# What a nanobody needs to hold a bacterial nucleoside phosphorylase

The target is a bacterial pyrimidine/purine nucleoside phosphorylase, an enzyme that splits nucleosides, and the chain shown may be only one domain of it.

Target sequence: MLFSDGTKKTLGIILPGKYSFGTAEKEHMEILGGVLKTLLPGESEWRAFAEGQAFEVAANSRFECEAEGVCDYCCSYIAE

The binder is a nanobody, a single antibody domain that usually grips through three loops, CDR1 to CDR3. Residues are numbered straight along each chain, not by an antibody scheme.

Starting binder: QVQLVESGGGVVQAGGSLRLSCAASGSLDEDYLVAWYRQAPGNVRRLVAAIILANGETNYEDSVRGRFTISRDNAENTVSLQMNSLKPEDTAIYYCNVYKIYGGIVERDSSWGQGTQVTVSS

The two are predicted to dock like this:
């Protein structure tokens, strides 16, 4: 879905489990429901993100995450 | 790309039940996840329930767990949302969508339909 400012956004779902995601573009991840535990690039500690919280991941990077229950999110792709 | 049509909404009294249906125009492969979302006036669209077609595993948001049941009817190529013990706060437009599962869920924004209105009166 493209917005008038050229921002691409997707609504997605993360099921319970552990995942590793790569990025091509910079991503802004807003958690809409549930909790996503995330290990961001360059950080040594996991951070938890709940409803209304967000994080960014640089382009051409990789982050780890873990969900205990279902988590829904909005991901914005940001061209730099 | 699978196209989906929502139906089954209506007006019910609190405590009542409705069954929503999500009919697919194409085959629903086993590597799909089907989800119901809802959007109340002035709010963002939020996940309600999801079903993984390959294994039948279901997931629910906390506020509907135990009241709503998502299921697939293999004979009719449909996914249903049975909504029991309805509350006024369940009032919303309900939408379904399909996601292709690959690795973790990597979701493309699919075209949203018109949805089906559910109104729960007190």
């Amino acid at each position: 879905m493209l917005f008038s400012d050229g921002t691409k956004k997707t609504l997605g779902i993360i099921l319970p489990g552990k995942y590793s995601f790569g990025t091509a573009e910079k991503e802004h991840m807003e958690i809409l429901g549930g909790v996503l535990k995330t290990l961001l690039p360059g950080e040594s500690e996991w951070r938890a993100f709940a409803e209304g919280q967000a994080f960014e991941v640089a382009a051409n990077s990789r982050f780890e995450c873990e969900a205990e229950g279902v988590c829904d999110y909005c991901c914005s792709y940001i061209a730099e | 790309q699978v196209q989906l049509v929502e139906s089954g909404g209506g007006v019910v009294q609190a405590g009542g039940s409705l069954r929503l249906s999500c009919a697919a125009s194409g085959s629903l492969d086993e590597d799909y996840l089907v989800a119901w979302y809802r959007q109340a006036p002035g709010n963002v669209r939020r996940l309600v329930a999801a079903i993984i077609l390959a294994n039948g595993e279901t997931n629910y948001e906390d506020s509907v767990r135990g009241r709503f049941t998502i299921s697939r009817d293999n004979a009719e190529n449909t996914v249903s949302l049975q909504m029991n013990s309805l509350k006024p706060e369940d009032t919303a437009i309900y939408y379904c969508n399909v996601y292709k599962i690959y690795g973790g869920i990597v979701e493309r924004d699919s075209s949203w339909g018109q949805g089906t209105q559910v109104t729960v009166s007190s």

How does this binder sit on the enzyme? The model gives no placement it can trust, so there are no starting contacts to describe. Every structure and outcome here is computed, not measured: a structure prediction model scored each interface. Each round changes the running best, and only a variant predicted to be better replaces it.

## 1. Val106Ala

If the Val106Ala variant were made, in CDR3, would it lose grip on the target? No, its grip is predicted to tighten, and it becomes the running best. A trusted pose now appears, in which the backbone of the binder's Ala106 hydrogen-bonds to the backbone of the target's Ile13. With no earlier pose to compare, the cause stays open; perhaps the smaller side chain is easier to fit in.

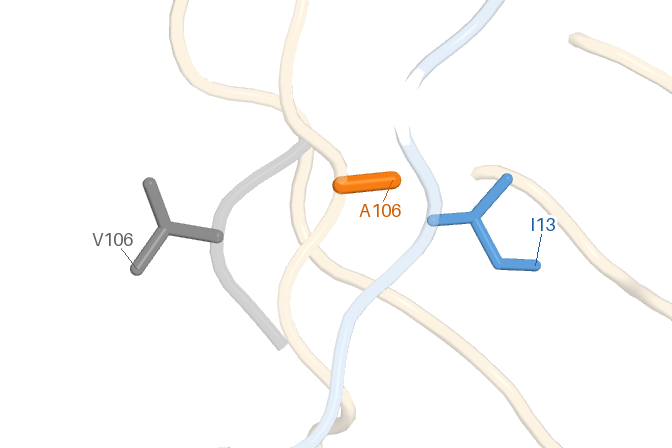
Val106Ala beside target residue Ile13, with the old side chain gray, the new one orange and the target blue. In every panel, a dashed line is a polar contact in that particular model; some don't hold up in repeat predictions, and the text doesn't count them.

## 2. Ala35His and Ile105Asp

Weaker or stronger: the binder with Ala35His in CDR1 and Ile105Asp in CDR3? Much weaker, by prediction, so the running best stays. Before, Ala35 only grazes the target's Ile13, while Ile105 lies against its Phe21 and Tyr73. Afterward no pose can be trusted. A charged aspartate probably suits those aromatic rings poorly, but histidine arrives in the same round and may share the blame.

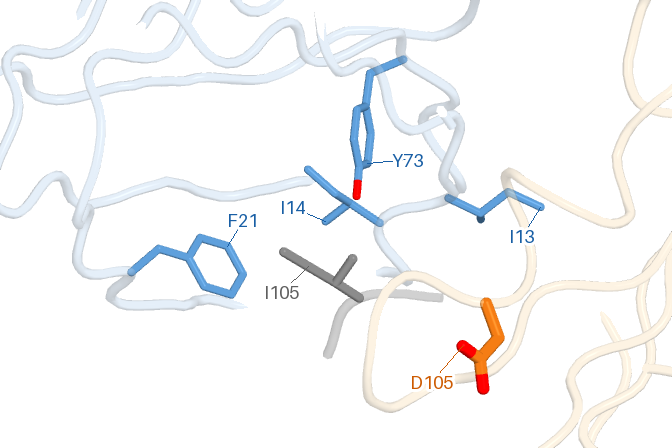
Ile105Asp laid onto the earlier pose, near target residues Ile13, Ile14, Phe21 and Tyr73.

## 3. Ala54Glu and Tyr99Phe

Will Ala54Glu, in CDR2, and Tyr99Phe, in CDR3, let the binder engage the target more strongly? Yes, far more strongly, the model predicts, and both are carried forward. Residue 54 has no steady contact before or after. Tyr99 rests on the target's Gly12 and Ile13; Phe99 keeps Ile13, where losing a polar hydroxyl may help. The framework also gains: Tyr37 meets Ile13, the Arg46 side chain hydrogen-bonds to Leu32's backbone, and Leu47's backbone bonds to Asp72. The two substitutions can't be separated.

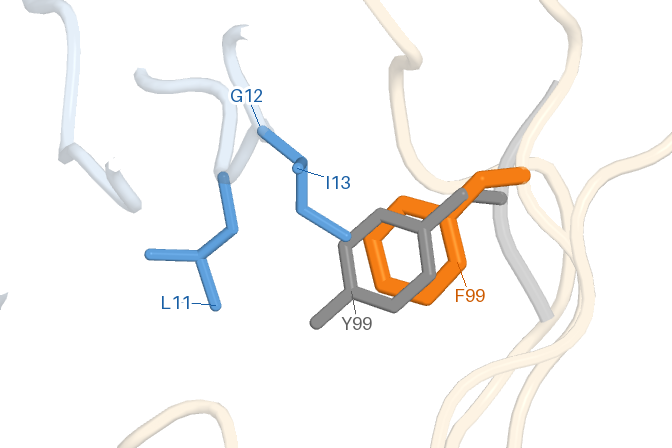
Tyr99Phe near target residues Leu11, Gly12 and Ile13.

## 4. Asn59Leu and Phe99Trp

If the variant with Asn59Leu in CDR2 and Phe99Trp in CDR3 were made, would it lose grip on the target? Yes, its predicted grip loosens greatly, and the running best stays. Asn59 touches the target's Pro16 and Val70; Leu59 keeps only Val70. Trp99 actually spreads over more of the target, reaching Leu11, Gly12 and Ile13, yet the backbone bond between Arg108 and the target's Leu11 disappears. Tryptophan's bulk may disturb the loop, though either change could be responsible.

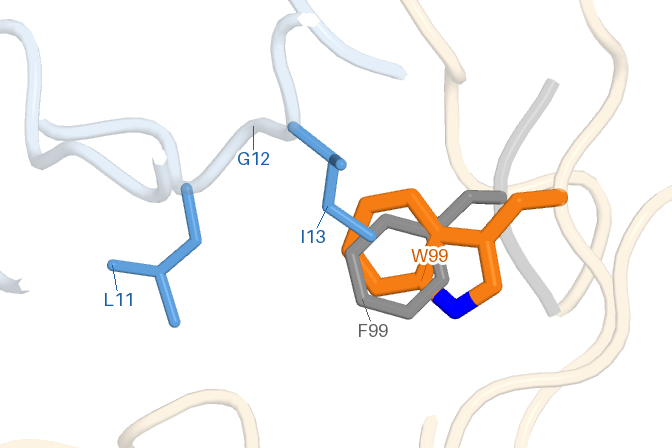
Phe99Trp near target residues Leu11, Gly12 and Ile13.

## 5. Gly104Ile

Weaker or stronger: the binder with Gly104Ile in CDR3? Much weaker, according to the model, so glycine stays in the running best. Gly104 makes a backbone-to-backbone hydrogen bond with the target's Leu15. Ile104 loses it and lies against Tyr19 and Phe21 instead, while Tyr37 and Leu47 of the binder lose their contact with Ile13. This substitution stands alone, so the predicted loss is its own. Likely the larger side chain leaves too little room for the loop's earlier position.

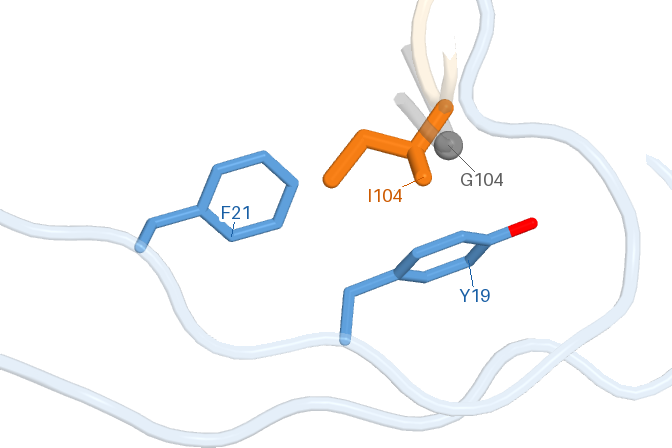
Gly104Ile near target residues Tyr19 and Phe21.

## 6. Ile52Trp and Phe99Trp

Will Ile52Trp, in CDR2, and Phe99Trp, in CDR3, let the binder engage the target more strongly? No, far less strongly, by prediction, and neither is kept. In the running best, Ile52 sits on the target's Leu15 and Phe99 on its Ile13. With two tryptophans the trusted pose is gone. Both are much larger than what they replace, so crowding is a fair guess, but the round can't say which matters more.

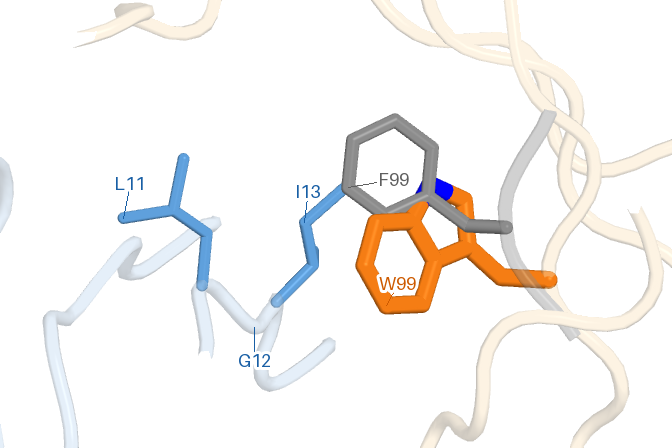
Phe99Trp near target residues Leu11, Gly12 and Ile13.

## 7. Leu33Phe and Gly104Ala

If the variant with Leu33Phe in CDR1 and Gly104Ala in CDR3 were made, would it lose grip on the target? Yes, the model expects a large loss, and the running best is unchanged. Leu33 lightly touches the target's Ile13 and Leu15, and Gly104 holds its backbone bond to Leu15. Neither contact can be traced afterward, for no reliable pose remains. Both side chains grow, which may crowd the site, but the blame can't be divided.

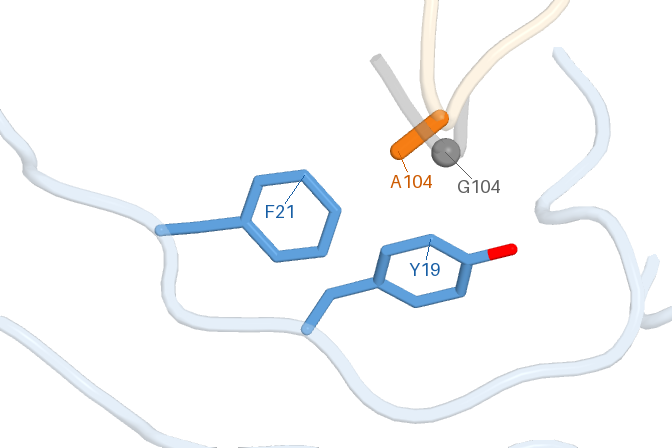
Gly104Ala near target residues Tyr19 and Phe21.

## 8. Gly104Tyr and Ala106Val

Weaker or stronger: the binder with Gly104Tyr and Ala106Val, both in CDR3? Much weaker, the prediction says, so both are dropped. Tyr104 lies on the target's Phe21, but the backbone bond to Leu15 is lost. Val106 loses its own bond to Ile13 and only brushes Leu11, Gly12 and Tyr73. Neighboring Ile105 takes up a backbone bond with Ile13 and leaves Phe21. The loop seems to have shifted, perhaps because both side chains are bulkier.

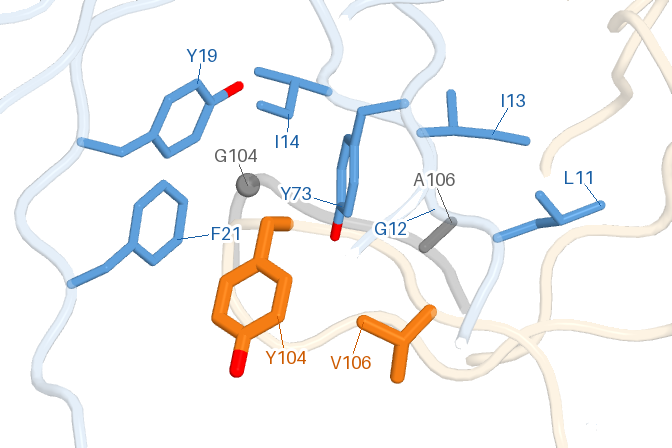
Gly104Tyr and Ala106Val among target residues including Leu11, Ile13, Tyr19, Phe21 and Tyr73.

## 9. Ile52Val and Arg108Leu

Will Ile52Val, in CDR2, and Arg108Leu, in CDR3, let the binder engage the target more strongly? Yes, more strongly, in the model's estimate, and the pair becomes the running best. Val52 still rests on the target's Leu15. Leu108 keeps Arg108's backbone bond to Leu11 and adds side-chain contact with that same residue, a natural match of greasy with greasy. Tyr37 now hydrogen-bonds to Asp72, although Arg46 and Leu47 lose bonds of their own. The gain belongs to the pair.

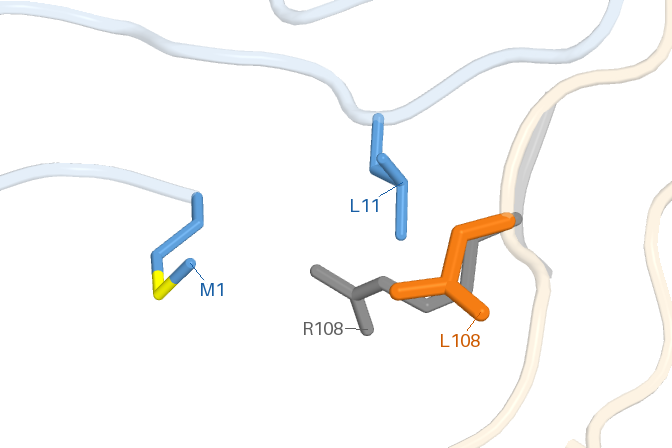
Arg108Leu near target residues Met1 and Leu11.

## 10. Gly103Pro and Gly104Ala

If the variant with Gly103Pro and Gly104Ala, neighbors in CDR3, were made, would it lose grip on the target? Yes, its predicted grip loosens greatly, and the running best stays. Residue 103 has no steady contact either way. Ala104 lies against the target's Tyr19 and Phe21, but Gly104's backbone bond to Leu15 is gone, as is Val52's contact there. Proline is rigid and may also constrain the loop, so the cause is shared or unknown.

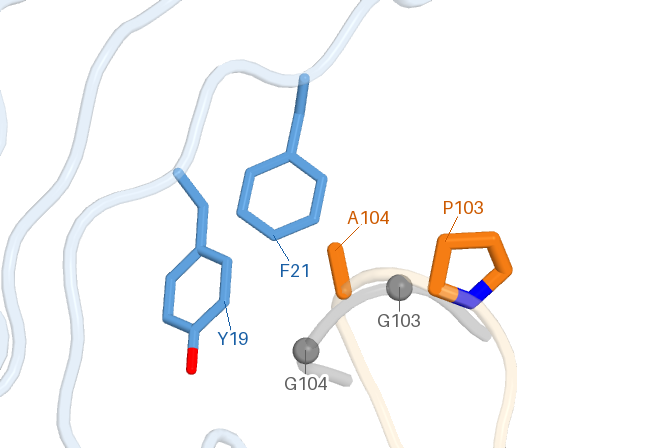
Gly103Pro and Gly104Ala near target residues Tyr19 and Phe21.

## 11. Tyr32Leu and Asp109Met

Weaker or stronger: the binder with Tyr32Leu in CDR1 and Asp109Met in CDR3? Neither, by prediction; the two come out about level, and the running best stays. Neither position has a steady contact with the target before or after, which fits the small effect.

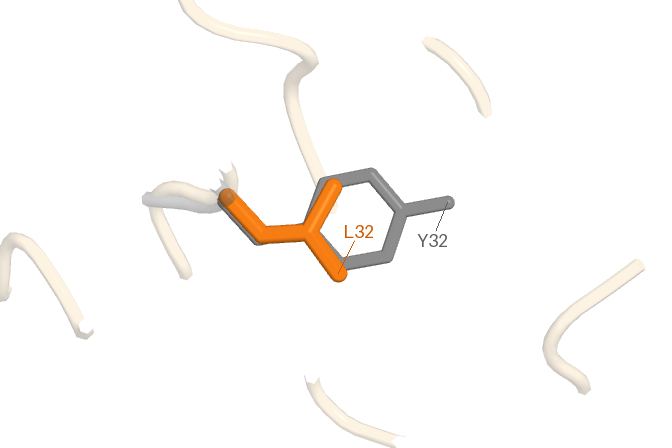
Tyr32Leu, with no target residue close enough to be drawn.

## 12. Phe99Tyr and Ala106Val

Will Phe99Tyr and Ala106Val, both in CDR3, let the binder engage the target more strongly? No, far less strongly, the model predicts, and the running best stands. Phe99 lies against the target's Leu11 and Ile13, and Ala106 holds a backbone bond to Ile13. The variant has no trusted pose to compare. Tyrosine brings back a polar hydroxyl and valine brings back bulk; either may contribute.

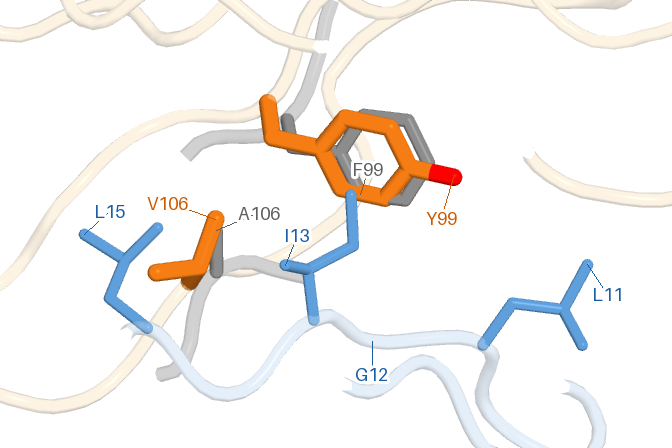
Phe99Tyr and Ala106Val near target residues Leu11, Gly12, Ile13 and Leu15.

## 13. Leu33Val and Val52Ile

If the variant with Leu33Val in CDR1 and Val52Ile in CDR2 were made, would it lose grip on the target? Yes, its grip is predicted to loosen, so neither is kept. Val33 only skims the target's Ile13 and Leu15, where Leu33 sits firmly; the shorter side chain probably reaches less well. Ile52 still covers Leu15. Farther off, Leu47 loses Ile13 and Val70, and Trp112 loses Leu11. The pair is not separated.

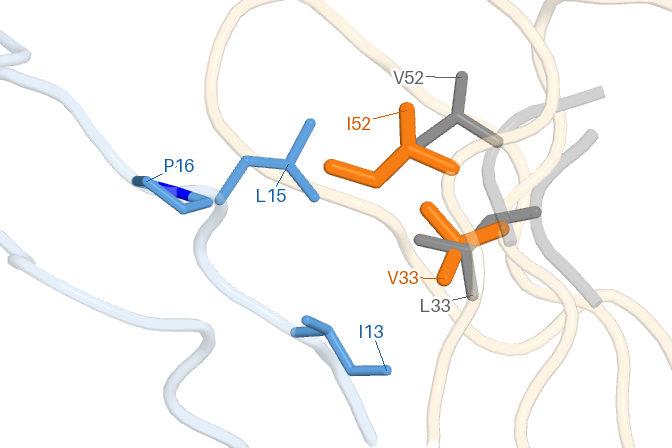
Leu33Val and Val52Ile near target residues Ile13, Leu15 and Pro16.

## 14. Glu57Ile and Phe99Leu

Weaker or stronger: the binder with Glu57Ile in CDR2 and Phe99Leu in CDR3? Weaker, by the model's reckoning, and the running best stays. Glu57's faint touch on the target's Pro16 vanishes. Leu99 keeps Ile13 but gives up Leu11, perhaps because it lacks the breadth of an aromatic ring. Arg46 and Leu47 regain bonds to Leu32 and Asp72, while Tyr37 loses its bond to Asp72 and Val52 leaves Leu15.

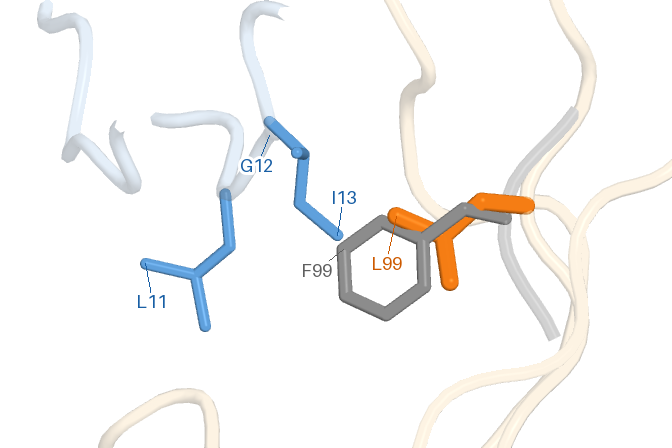
Phe99Leu near target residues Leu11, Gly12 and Ile13.

## 15. Tyr102His

Will Tyr102His, in CDR3, let the binder engage the target more strongly? No, about as strongly, the model expects, and the running best is kept. Neither side chain has a steady contact with the target, so a small effect is no surprise.

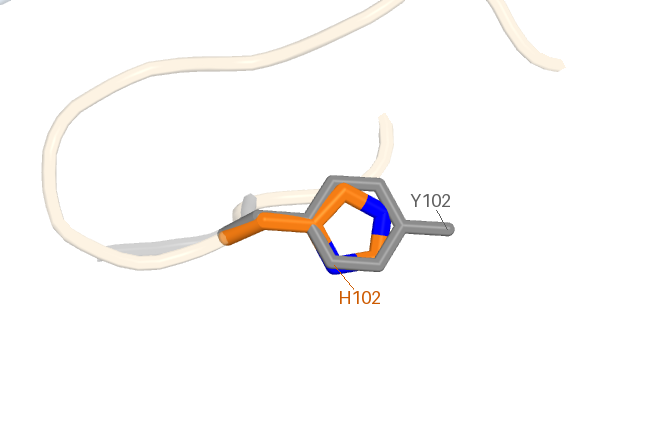
Tyr102His, with no target residue close enough to be drawn.

## 16. Val52Tyr and Glu107Tyr

If the variant with Val52Tyr in CDR2 and Glu107Tyr in CDR3 were made, would it lose grip on the target? Yes, and by a wide margin in the prediction, so the running best stays. Val52 loses its place on the target's Leu15 once it is tyrosine, and Glu107's light touches on Leu11, Gly12, Tyr73 and Tyr77 go too. Tyrosine may be too large for either spot, but the round can't tell them apart.

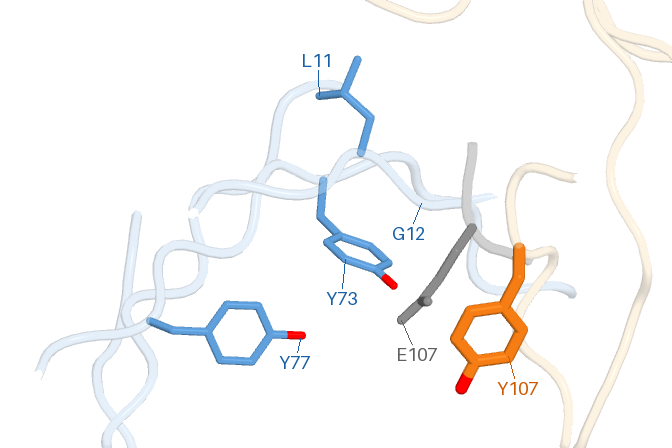
Glu107Tyr near target residues Leu11, Gly12, Tyr73 and Tyr77.

## 17. Gly103Arg and Ile105Ala

Weaker or stronger: the binder with Gly103Arg and Ile105Ala, both in CDR3? Neither, as far as the model can tell, and the running best stays. Arg103 gains a faint touch on the target's Tyr19 and Phe21. Ala105 still rests on Phe21, as Ile105 does; a small nonpolar side chain seems to be enough there, unless arginine is making up for a loss.

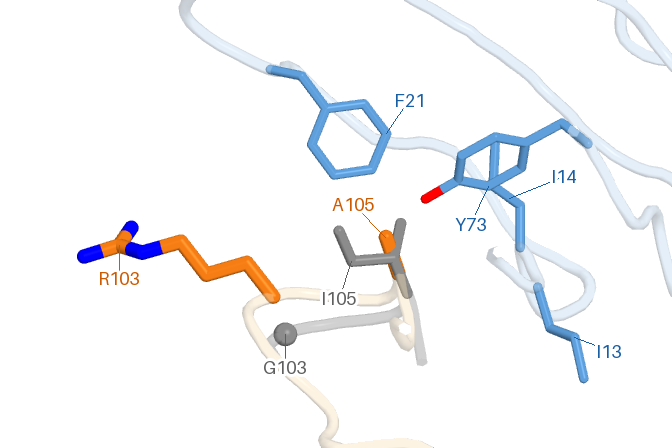
Gly103Arg and Ile105Ala near target residues Ile13, Ile14, Phe21 and Tyr73.

## 18. Ala106Pro and Glu107Asp

Will Ala106Pro and Glu107Asp, side by side in CDR3, let the binder engage the target more strongly? No, far less strongly, by prediction, and both are dropped. Ala106's backbone bond to the target's Ile13 is lost, and so is Gly104's to Leu15. Asp107 picks up Lys9 and Leu11, but that does not compensate. Proline's backbone nitrogen carries no hydrogen to share, which may be part of the trouble.

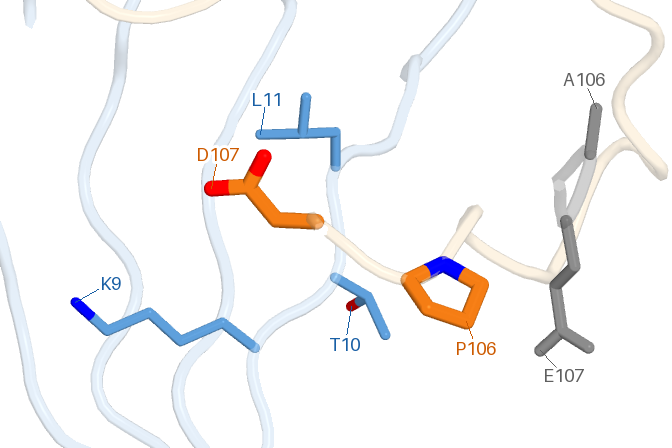
Ala106Pro and Glu107Asp near target residues Lys9, Thr10 and Leu11.

## 19. Phe99Leu and Ala106Val

If the variant with Phe99Leu and Ala106Val, both in CDR3, were made, would it lose grip on the target? Yes, its predicted grip loosens greatly, and the running best stays. The contacts explain this only in part. Val106 keeps the backbone bond to the target's Ile13 and adds side-chain contact with Ile13 and Leu15, and Arg46 gains a salt bridge with Asp72. Against that, Leu99 loses Leu11, Leu33 loses Ile13, and Val52 loses Leu15.

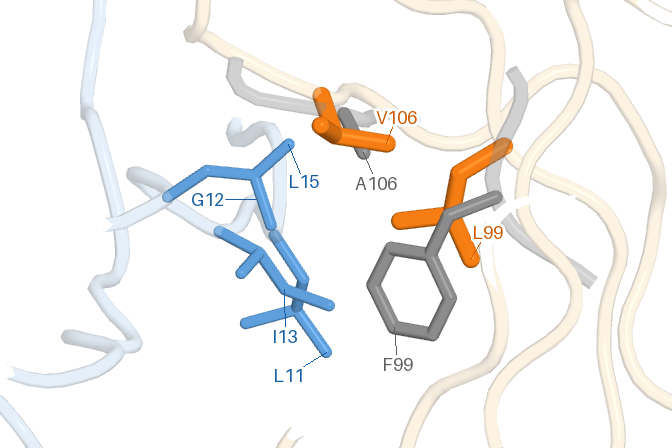
Phe99Leu and Ala106Val near target residues Leu11, Gly12, Ile13 and Leu15.

## The design that remains

The overall best is the binder from round 9, predicted to be far better than the start. It carries Ile52Val, Ala54Glu, Tyr99Phe, Val106Ala and Arg108Leu.

Final binder: QVQLVESGGGVVQAGGSLRLSCAASGSLDEDYLVAWYRQAPGNVRRLVAAIVLENGETNYEDSVRGRFTISRDNAENTVSLQMNSLKPEDTAIYYCNVFKIYGGIAELDSSWGQGTQVTVSS

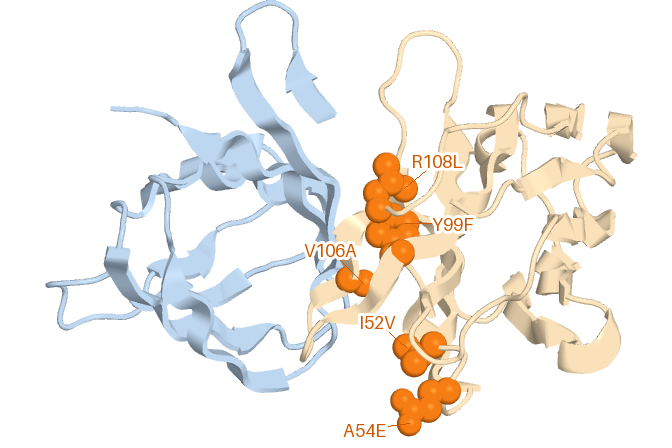
The whole final complex, target pale blue and binder pale orange, with the side chains that differ from the start as orange spheres.

## What does this target want from a binder?

Above all, the predictions favor a CDR3 that runs along the target's strand from Leu11 to Ile14 and on to Leu15. Positions 104, 106 and 108 tie it there by backbone bonds. Keep glycine at 104: isoleucine alone does great predicted harm, and alanine and tyrosine fare badly in pairs. Keep alanine at 106, since valine and proline appear only in losing pairs after round 1.

Around those bonds, the surface favors nonpolar side chains of the right size. Phenylalanine suits 99 better than the tryptophan, tyrosine or leucine tried there, though always alongside another change. Leucine at 108 matches Leu11. Position 105 accepts isoleucine and probably alanine, while aspartate looks unwise. Leucine at 33 and valine at 52 cover Leu15, and large aromatics at either place coincide with heavy predicted losses.

At the edges, Asn59 touches Pro16 and Val70, Tyr37 bonds to Asp72, and Arg46 pairs its charge with Glu51. Leu47 and Trp112 add nonpolar cover. Positions 32, 102 and 109 seem free to vary, at least for the changes tried. The broad advice is to protect the backbone bonds first, fill the greasy surface modestly, and avoid bulk or charge where the fit is close.